Biochemist: The target is exosome complex component RRP46, from tetrapods.

Target sequence: MALMDAGLPLHFLFCGVTCALNPDGHLTLDPNTKQQKESRAVLTFAIESTENKVLTVFSRGTYSTTELQQSIAVAQIAAQKIFTFYRDSVRRRYSKS

Starting minibinder: SGKERLELVYAIIDLQEENAESIKSKKLRSGLKRNARHYRRMVDQAAKETDDEKQERLLQRIDDDFFLSSLEIARRANQ

In silico complex, binder last:
């Protein structure tokens, strides 16, 4: 999972969220190398901060369009947490000067 | 299967075009819509390929390029 920051000030943010889809159908957020290797599919989502929309997906492995939709929902929740963390960090810096 | 692979590639491209409609940044919205239309045409051409192995190689290249072009459009729109 990665947060992209292209400098100051930003109009919007992007983050990458990676999920591993296990053979049993379980999703693992931010999988390590072993978890990715053992998975049926690995999906990476680029999500933007203003409308929480998935801009694009990079993936490998085997999955259905239903599993794609389920993974998007999970990734959007994770992205929202990342964006909240970033916004809180910025607010703290401005309020302390 | 090849048909399932095509379905997923189209779904990812369509997702970008649909999600772009609700994006307020004009530069990002128009860039992503143009990008989705461009790559859909490439998938249409790949779908005509009768050699399954060649079709899979074309689709893999399209997937890679679509992801990278999408990120570049987003990066430029944020400048």
């Amino acid at each position: 999972m990665a947060l992209m920051d292209a400098g100051l000030p930003l109009h919007f943010l992007f983050c990458g969220v990676t999920c591993a889809l296990n053979p049993d159908g379980h999703l693992t957020l931010d999988p390590n190398t072993k978890q990715q290797k053992e998975s049926r599919a690995v999906l990476t989502f680029a999500i933007e901060s203003t409308e929480n929309k998935v801009l694009t997906v990079f993936s490998r492995g085997t999955y259905s369009t239903t599993e794609l939709q389920q993974s998007i929902a999970v990734a959007q929740i994770a992205a929202q947490k990342i964006f909240t963390f970033y916004r809180d960090s910025v607010r703290r810096r401005y309020s302390k000067s | 299967s090849g048909k399932e692979r095509l379905e997923l590639v189209y779904a990812i491209i369509d997702l970008q075009e649909e999600n772009a409609e609700s994006i307020k940044s004009k530069k990002l919205r128009s860039g992503l819509k143009r990008n989705a239309r461009h790559y859909r045409r490439m998938v249409d051409q790949a779908a005509k390929e009768t050699d399954d192995e060649k079709q899979e190689r074309l689709l893999q290249r399209i997937d890679d390029d679509f992801f990278l072009s999408s990120l570049e459009i987003a990066r430029r729109a944020n400048q």

All structures and binding outcomes here come from computational prediction, not laboratory measurement.

With binder Glu4 to Gln and Leu8 to Gln, both in helix 1, is binding tighter, looser or the same?

Structural biologist: Predicted to be tighter. Glu4 has no lasting contact, whereas Gln4 meets target Thr62 and hydrogen-bonds to the Tyr63 backbone. Leu8 rests against target Tyr63 and Thr65; Gln8 keeps Tyr63 and bonds to the Gly61 and Tyr63 backbones. Amides probably suit this loop's available backbone groups. The pair becomes our baseline.

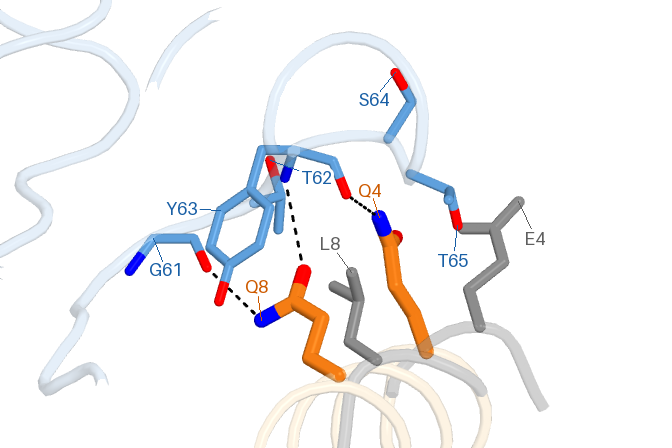
Glu4 to Gln and Leu8 to Gln beside target Gly61 through Thr65, with old side chains gray, new ones orange and target residues blue. The close-ups each come from a single predicted structure, whose polar contacts are dashed; the text goes by what most predictions agree on, which may be fewer bonds.

Biochemist: Should I worry about Ala74 to Val, in binder helix 3?

Structural biologist: Yes, binding is predicted to worsen greatly. Alanine nestles against target Phe12 and Phe14, while valine retains only Phe14. A branched side chain may be too bulky here.

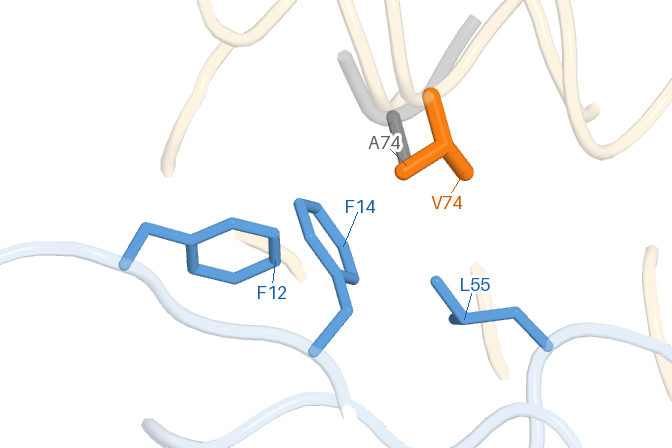
Ala74 to Val near target Phe12, Phe14 and Leu55.

Biochemist: True or false: combining loop Ile23 to Asn with helix 3's Phe66 to Leu and Asn78 to Met weakens binding.

Structural biologist: True, and by a wide predicted margin. Positions 23 and 66 only graze the target either way. Asn78 touches target Phe12 and bonds to its backbone; methionine instead meets Leu13 and Glu48. Despite gains elsewhere, binder Leu28 and Ala74 lose target Phe12 and Phe14, respectively. Disturbing that aromatic patch may be costly, but no replacement is isolated.

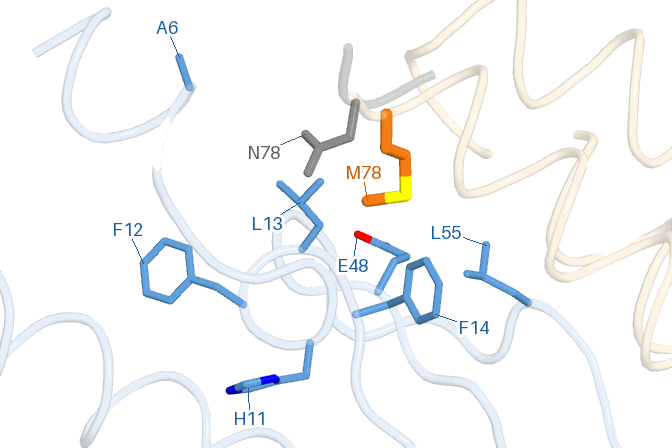
Asn78 to Met near target Phe12, Leu13 and Glu48.

Biochemist: Does Asn78 to Asp alone make a poorer binder?

Structural biologist: Yes, a much poorer one in the prediction. Aspartate still touches target Phe12 but loses the backbone hydrogen bond. Its charged carboxylate cannot donate hydrogen bonds and may be poorly accommodated beside this loop.

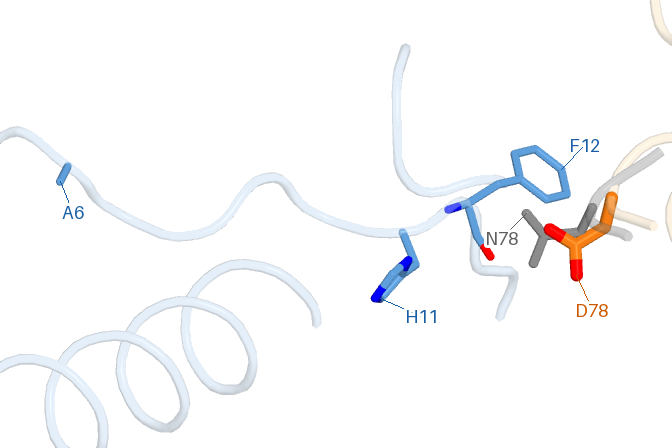
Asn78 to Asp beside target His11 and Phe12.

Biochemist: How does Asp64 to Glu, in helix 3, affect the bound state?

Structural biologist: It is predicted to stabilise it. Aspartate hardly reaches target Phe58, whereas glutamate lies against it, presumably thanks to its extra methylene. Binder Asp63 also gains Phe58, while Arg5 and Gln60 gain hydrogen bonds to target Ser59. Glu64 joins the baseline.

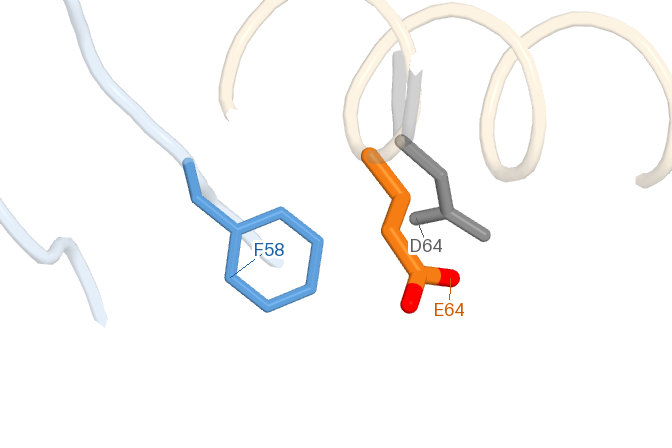
Asp64 to Glu beside target Phe58.

Biochemist: What is your verdict on Gln55 to Lys, Phe66 to His and Ser70 to Thr, all in binder helix 3?

Structural biologist: About the same predicted binding. Position 55 makes no lasting contact either way. His66 hydrogen-bonds to target Thr56, which phenylalanine only brushes, and Thr70 adds target Leu55 to serine's Thr56 contact. Binder Asp63 loses a bond to target Ser59. The baseline stays.

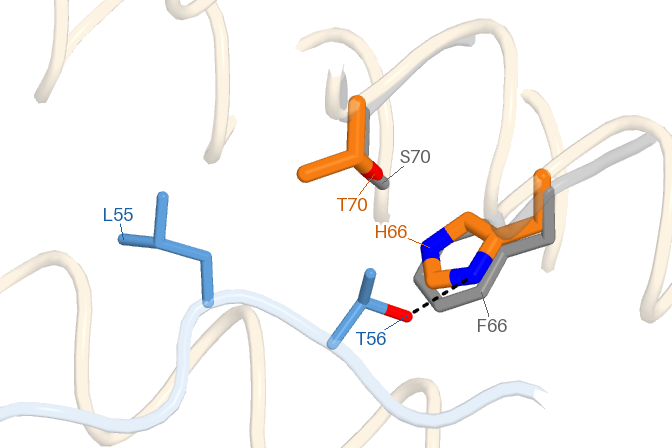
Phe66 to His and Ser70 to Thr near target Leu55 and Thr56.

Biochemist: Could Ser70 to Thr alone spoil binding?

Structural biologist: No, it seems to leave predicted binding alone. Threonine keeps target Thr56 and again reaches Leu55, so the extra methyl apparently fits without adding much.

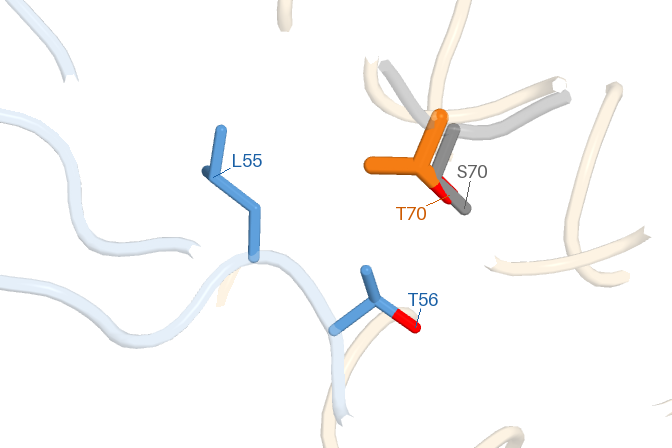
Ser70 to Thr beside target Leu55 and Thr56.

Biochemist: True or false: Phe66 to His alone binds less tightly than the baseline.

Structural biologist: False; predicted binding is roughly equal. A glancing contact with target Thr56 becomes a hydrogen bond, which may merely replace one with water. Neither single replacement is kept.

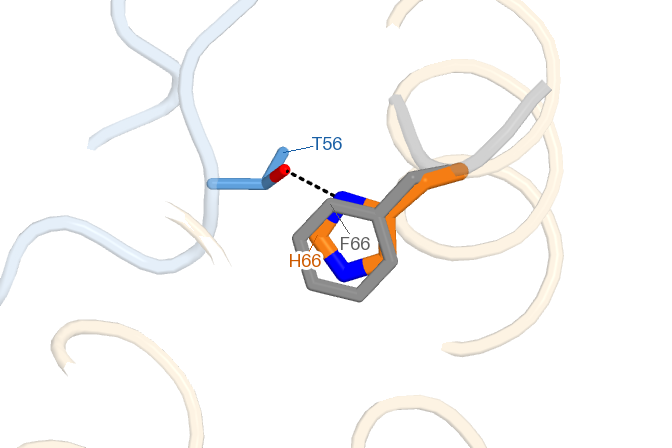
Phe66 to His beside target Thr56.

Biochemist: Is the variant with Ala11 to Gly in helix 1 and Ala77 to Glu in helix 3 a poorer binder?

Structural biologist: Yes, it is predicted to be far poorer. Ala11 skims target Leu68, and Ala77 skims His11 and Phe12; neither replacement holds a contact. Binder Leu15 also loses target Ile72. Glycine may loosen the helix, or glutamate may dislike the aromatic patch, but we cannot separate them.

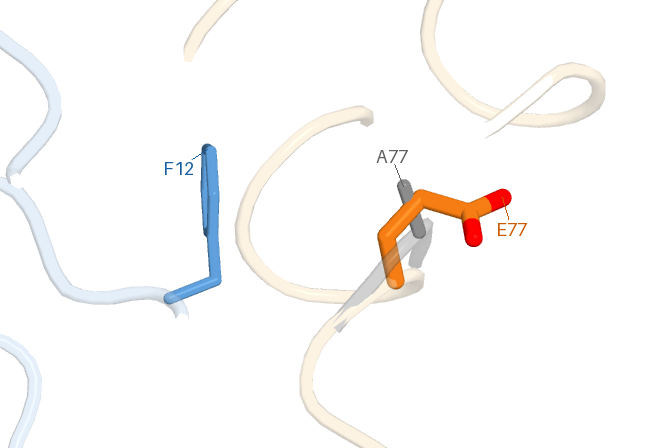
Ala77 to Glu near target Phe12.

Biochemist: How would you characterise Ala11 to Trp and Asn19 to Ser in helix 1, together with Asp63 to Asn in helix 3?

Structural biologist: The modelled bound state is stabilised. Where alanine only skims target Leu68, tryptophan spreads across Tyr63, Ser64, Thr65 and Leu68. Ser19 preserves asparagine's contact with target Lys53 and bond to the Val54 backbone. Asn63 keeps target Phe58 and the Ser59 backbone, trading a Ser59 side-chain bond for one to the Val57 backbone. Added buried surface and backbone bonding could both help, so credit stays with the group. This is the new baseline.

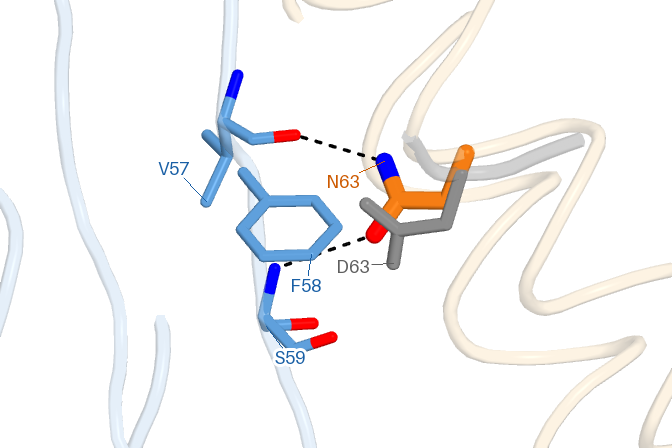
Asp63 to Asn beside target Val57, Phe58 and Ser59.

Biochemist: Tighter, looser or the same with binder Asn63 to Met and Ser70 to His?

Structural biologist: Much looser, by prediction. The variant cannot be placed reliably, so its contacts are unknown. Methionine's side chain cannot reproduce asparagine's bonds to the target Val57 and Ser59 backbones, and histidine might crowd Thr56, but both explanations are conjecture.

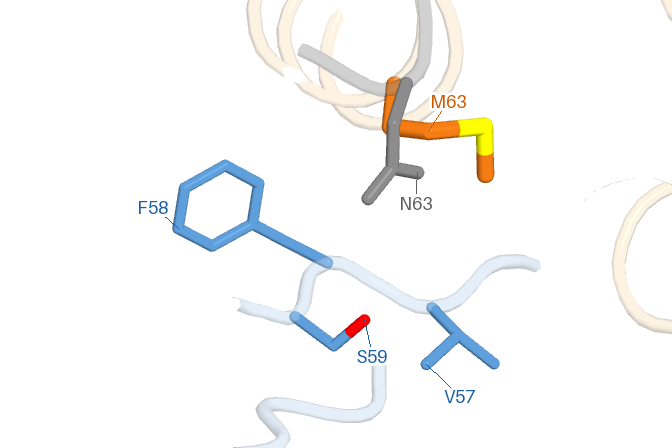
Asn63 to Met near target Val57, Phe58 and Ser59.

Biochemist: Should Ser22 to Asp, in helix 1, concern me?

Structural biologist: No, predicted binding hardly moves. Aspartate keeps serine's contact with target Lys53 and adds a salt bridge, perhaps offset by the cost of shedding water. We keep serine.

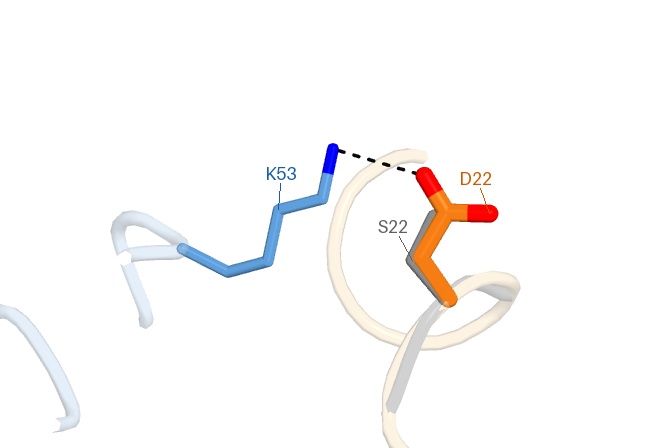
Ser22 to Asp beside target Lys53.

Biochemist: True or false: binder Asn78 to Ser weakens binding.

Structural biologist: False; the prediction is about level, and the baseline stands. Serine gives up target Leu10 and the bond to Phe12's backbone, but still touches Phe12 and has a backbone hydrogen bond with His11. Given the aspartate and methionine variants, a small, neutral polar residue seems to suit this position.

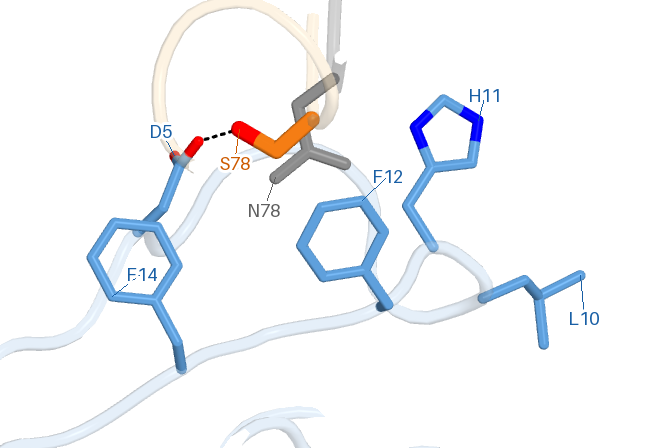
Asn78 to Ser near target Leu10, His11 and Phe12.

Biochemist: Does helix 2's Leu28 to Met, with helix 3's Asn63 to Gln and Leu71 to Phe, give a poorer binder?

Structural biologist: Yes, far poorer as modelled. Met28 retains target Phe12, and Phe71 adds Ala46 to leucine's Phe14 contact. Gln63 keeps target Phe58 and Ser59 but loses the Val57 backbone bond. Binder Arg5, Trp11 and Ala77 lose target Ser59, Tyr63 and Phe12, respectively. Larger side chains may shift the fit, though the cause is not isolated.

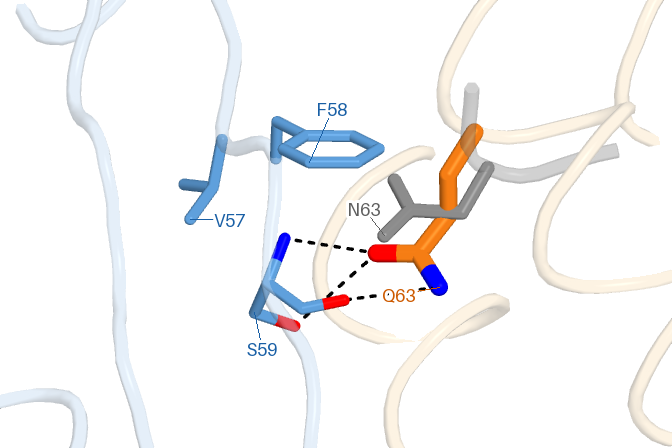
Asn63 to Gln beside target Val57, Phe58 and Ser59.

Biochemist: What do Gln8 to Arg and Gln16 to Asn, in helix 1, do to the bound state?

Structural biologist: They are predicted to destabilise it severely, and no dependable binding arrangement emerges. In the baseline, Gln8 bonds to the target Gly61 and Tyr63 backbones, and Gln16 to that of Leu55. Arginine may be too large or asparagine too short to do likewise.

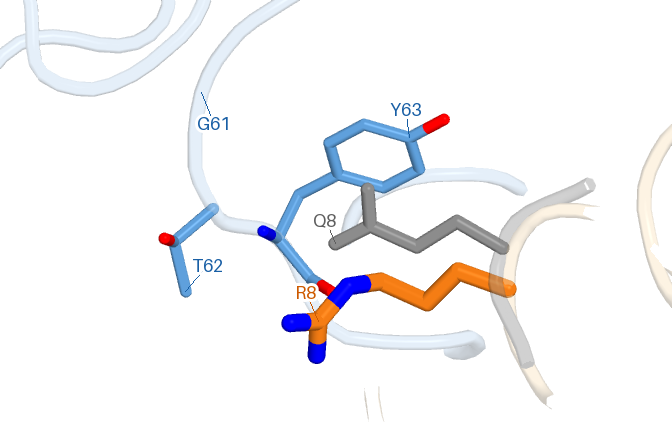
Gln8 to Arg near target Gly61, Thr62 and Tyr63, with the variant overlaid on the baseline's pose.

Biochemist: And your verdict on helix 1's Leu15 to Lys and Ser22 to Asp, with loop Lys24 to Met?

Structural biologist: Far looser predicted binding. Leu15 sits against target Val54 and Ile72, whereas lysine only brushes Val54. Met24 loses lysine's salt bridge to target Glu51, and binder Gln4, Gln8 and Trp11 lose some target loop contacts. Asp22 again pairs with target Lys53 and is neutral alone, so suspicion falls on the charge at a hydrophobic site, the lost bridge, or both.

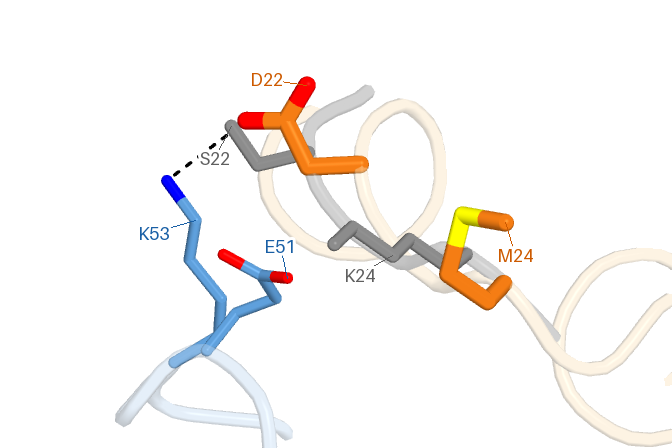
Ser22 to Asp and Lys24 to Met near target Glu51 and Lys53.

Biochemist: Which design comes out best overall?

Structural biologist: The one carrying Gln4, Gln8, Trp11, Ser19, Asn63 and Glu64. It is predicted to bind far better than the starting design, with a confidently modelled interface.

Final sequence: SGKQRLEQVYWIIDLQEESAESIKSKKLRSGLKRNARHYRRMVDQAAKETDDEKQERLLQRINEDFFLSSLEIARRANQ

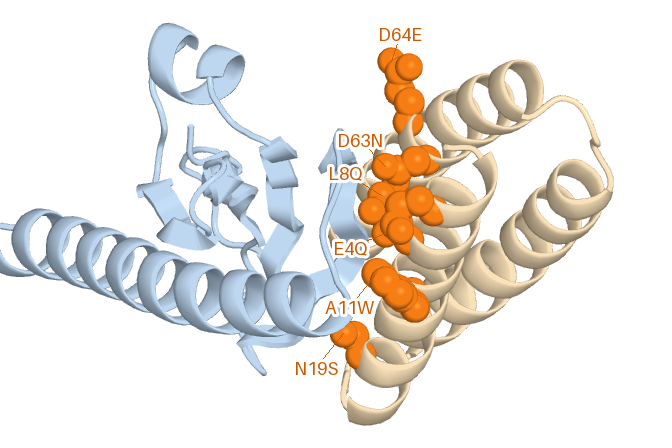
The final complex, with the target pale blue, the binder pale orange and side chains that differ from the start as orange spheres.

Biochemist: So what does this target want from a binder?

Structural biologist: The predictions favor neutral polar side chains along its exposed backbone: binder Gln4 and Gln8 at the target's Gly61 to Tyr63 loop, Gln16, Ser19 and Asn63 along its Val54 to Ser59 strand, and asparagine or serine at binder position 78 by target His11 and Phe12.

They also favor hydrophobic cover: binder Trp11 over target Tyr63 and Leu68, Leu15 against Val54 and Ile72, Phe67 across Thr56 to Phe58, and Leu28, Leu71 and little Ala74 at Phe12 and Phe14. Binder Glu64 supplies reach to target Phe58, and Lys24 complements Glu51. Extra contacts from binder positions 22, 66 and 70 bring no clear predicted gain.

The clearest things to avoid are valine at binder position 74 and aspartate at 78. Combined variants also caution against glycine at 11, charge at 15 or 77, longer residues at 63, and disturbing Gln8, Gln16 or Lys24, though their individual effects remain uncertain.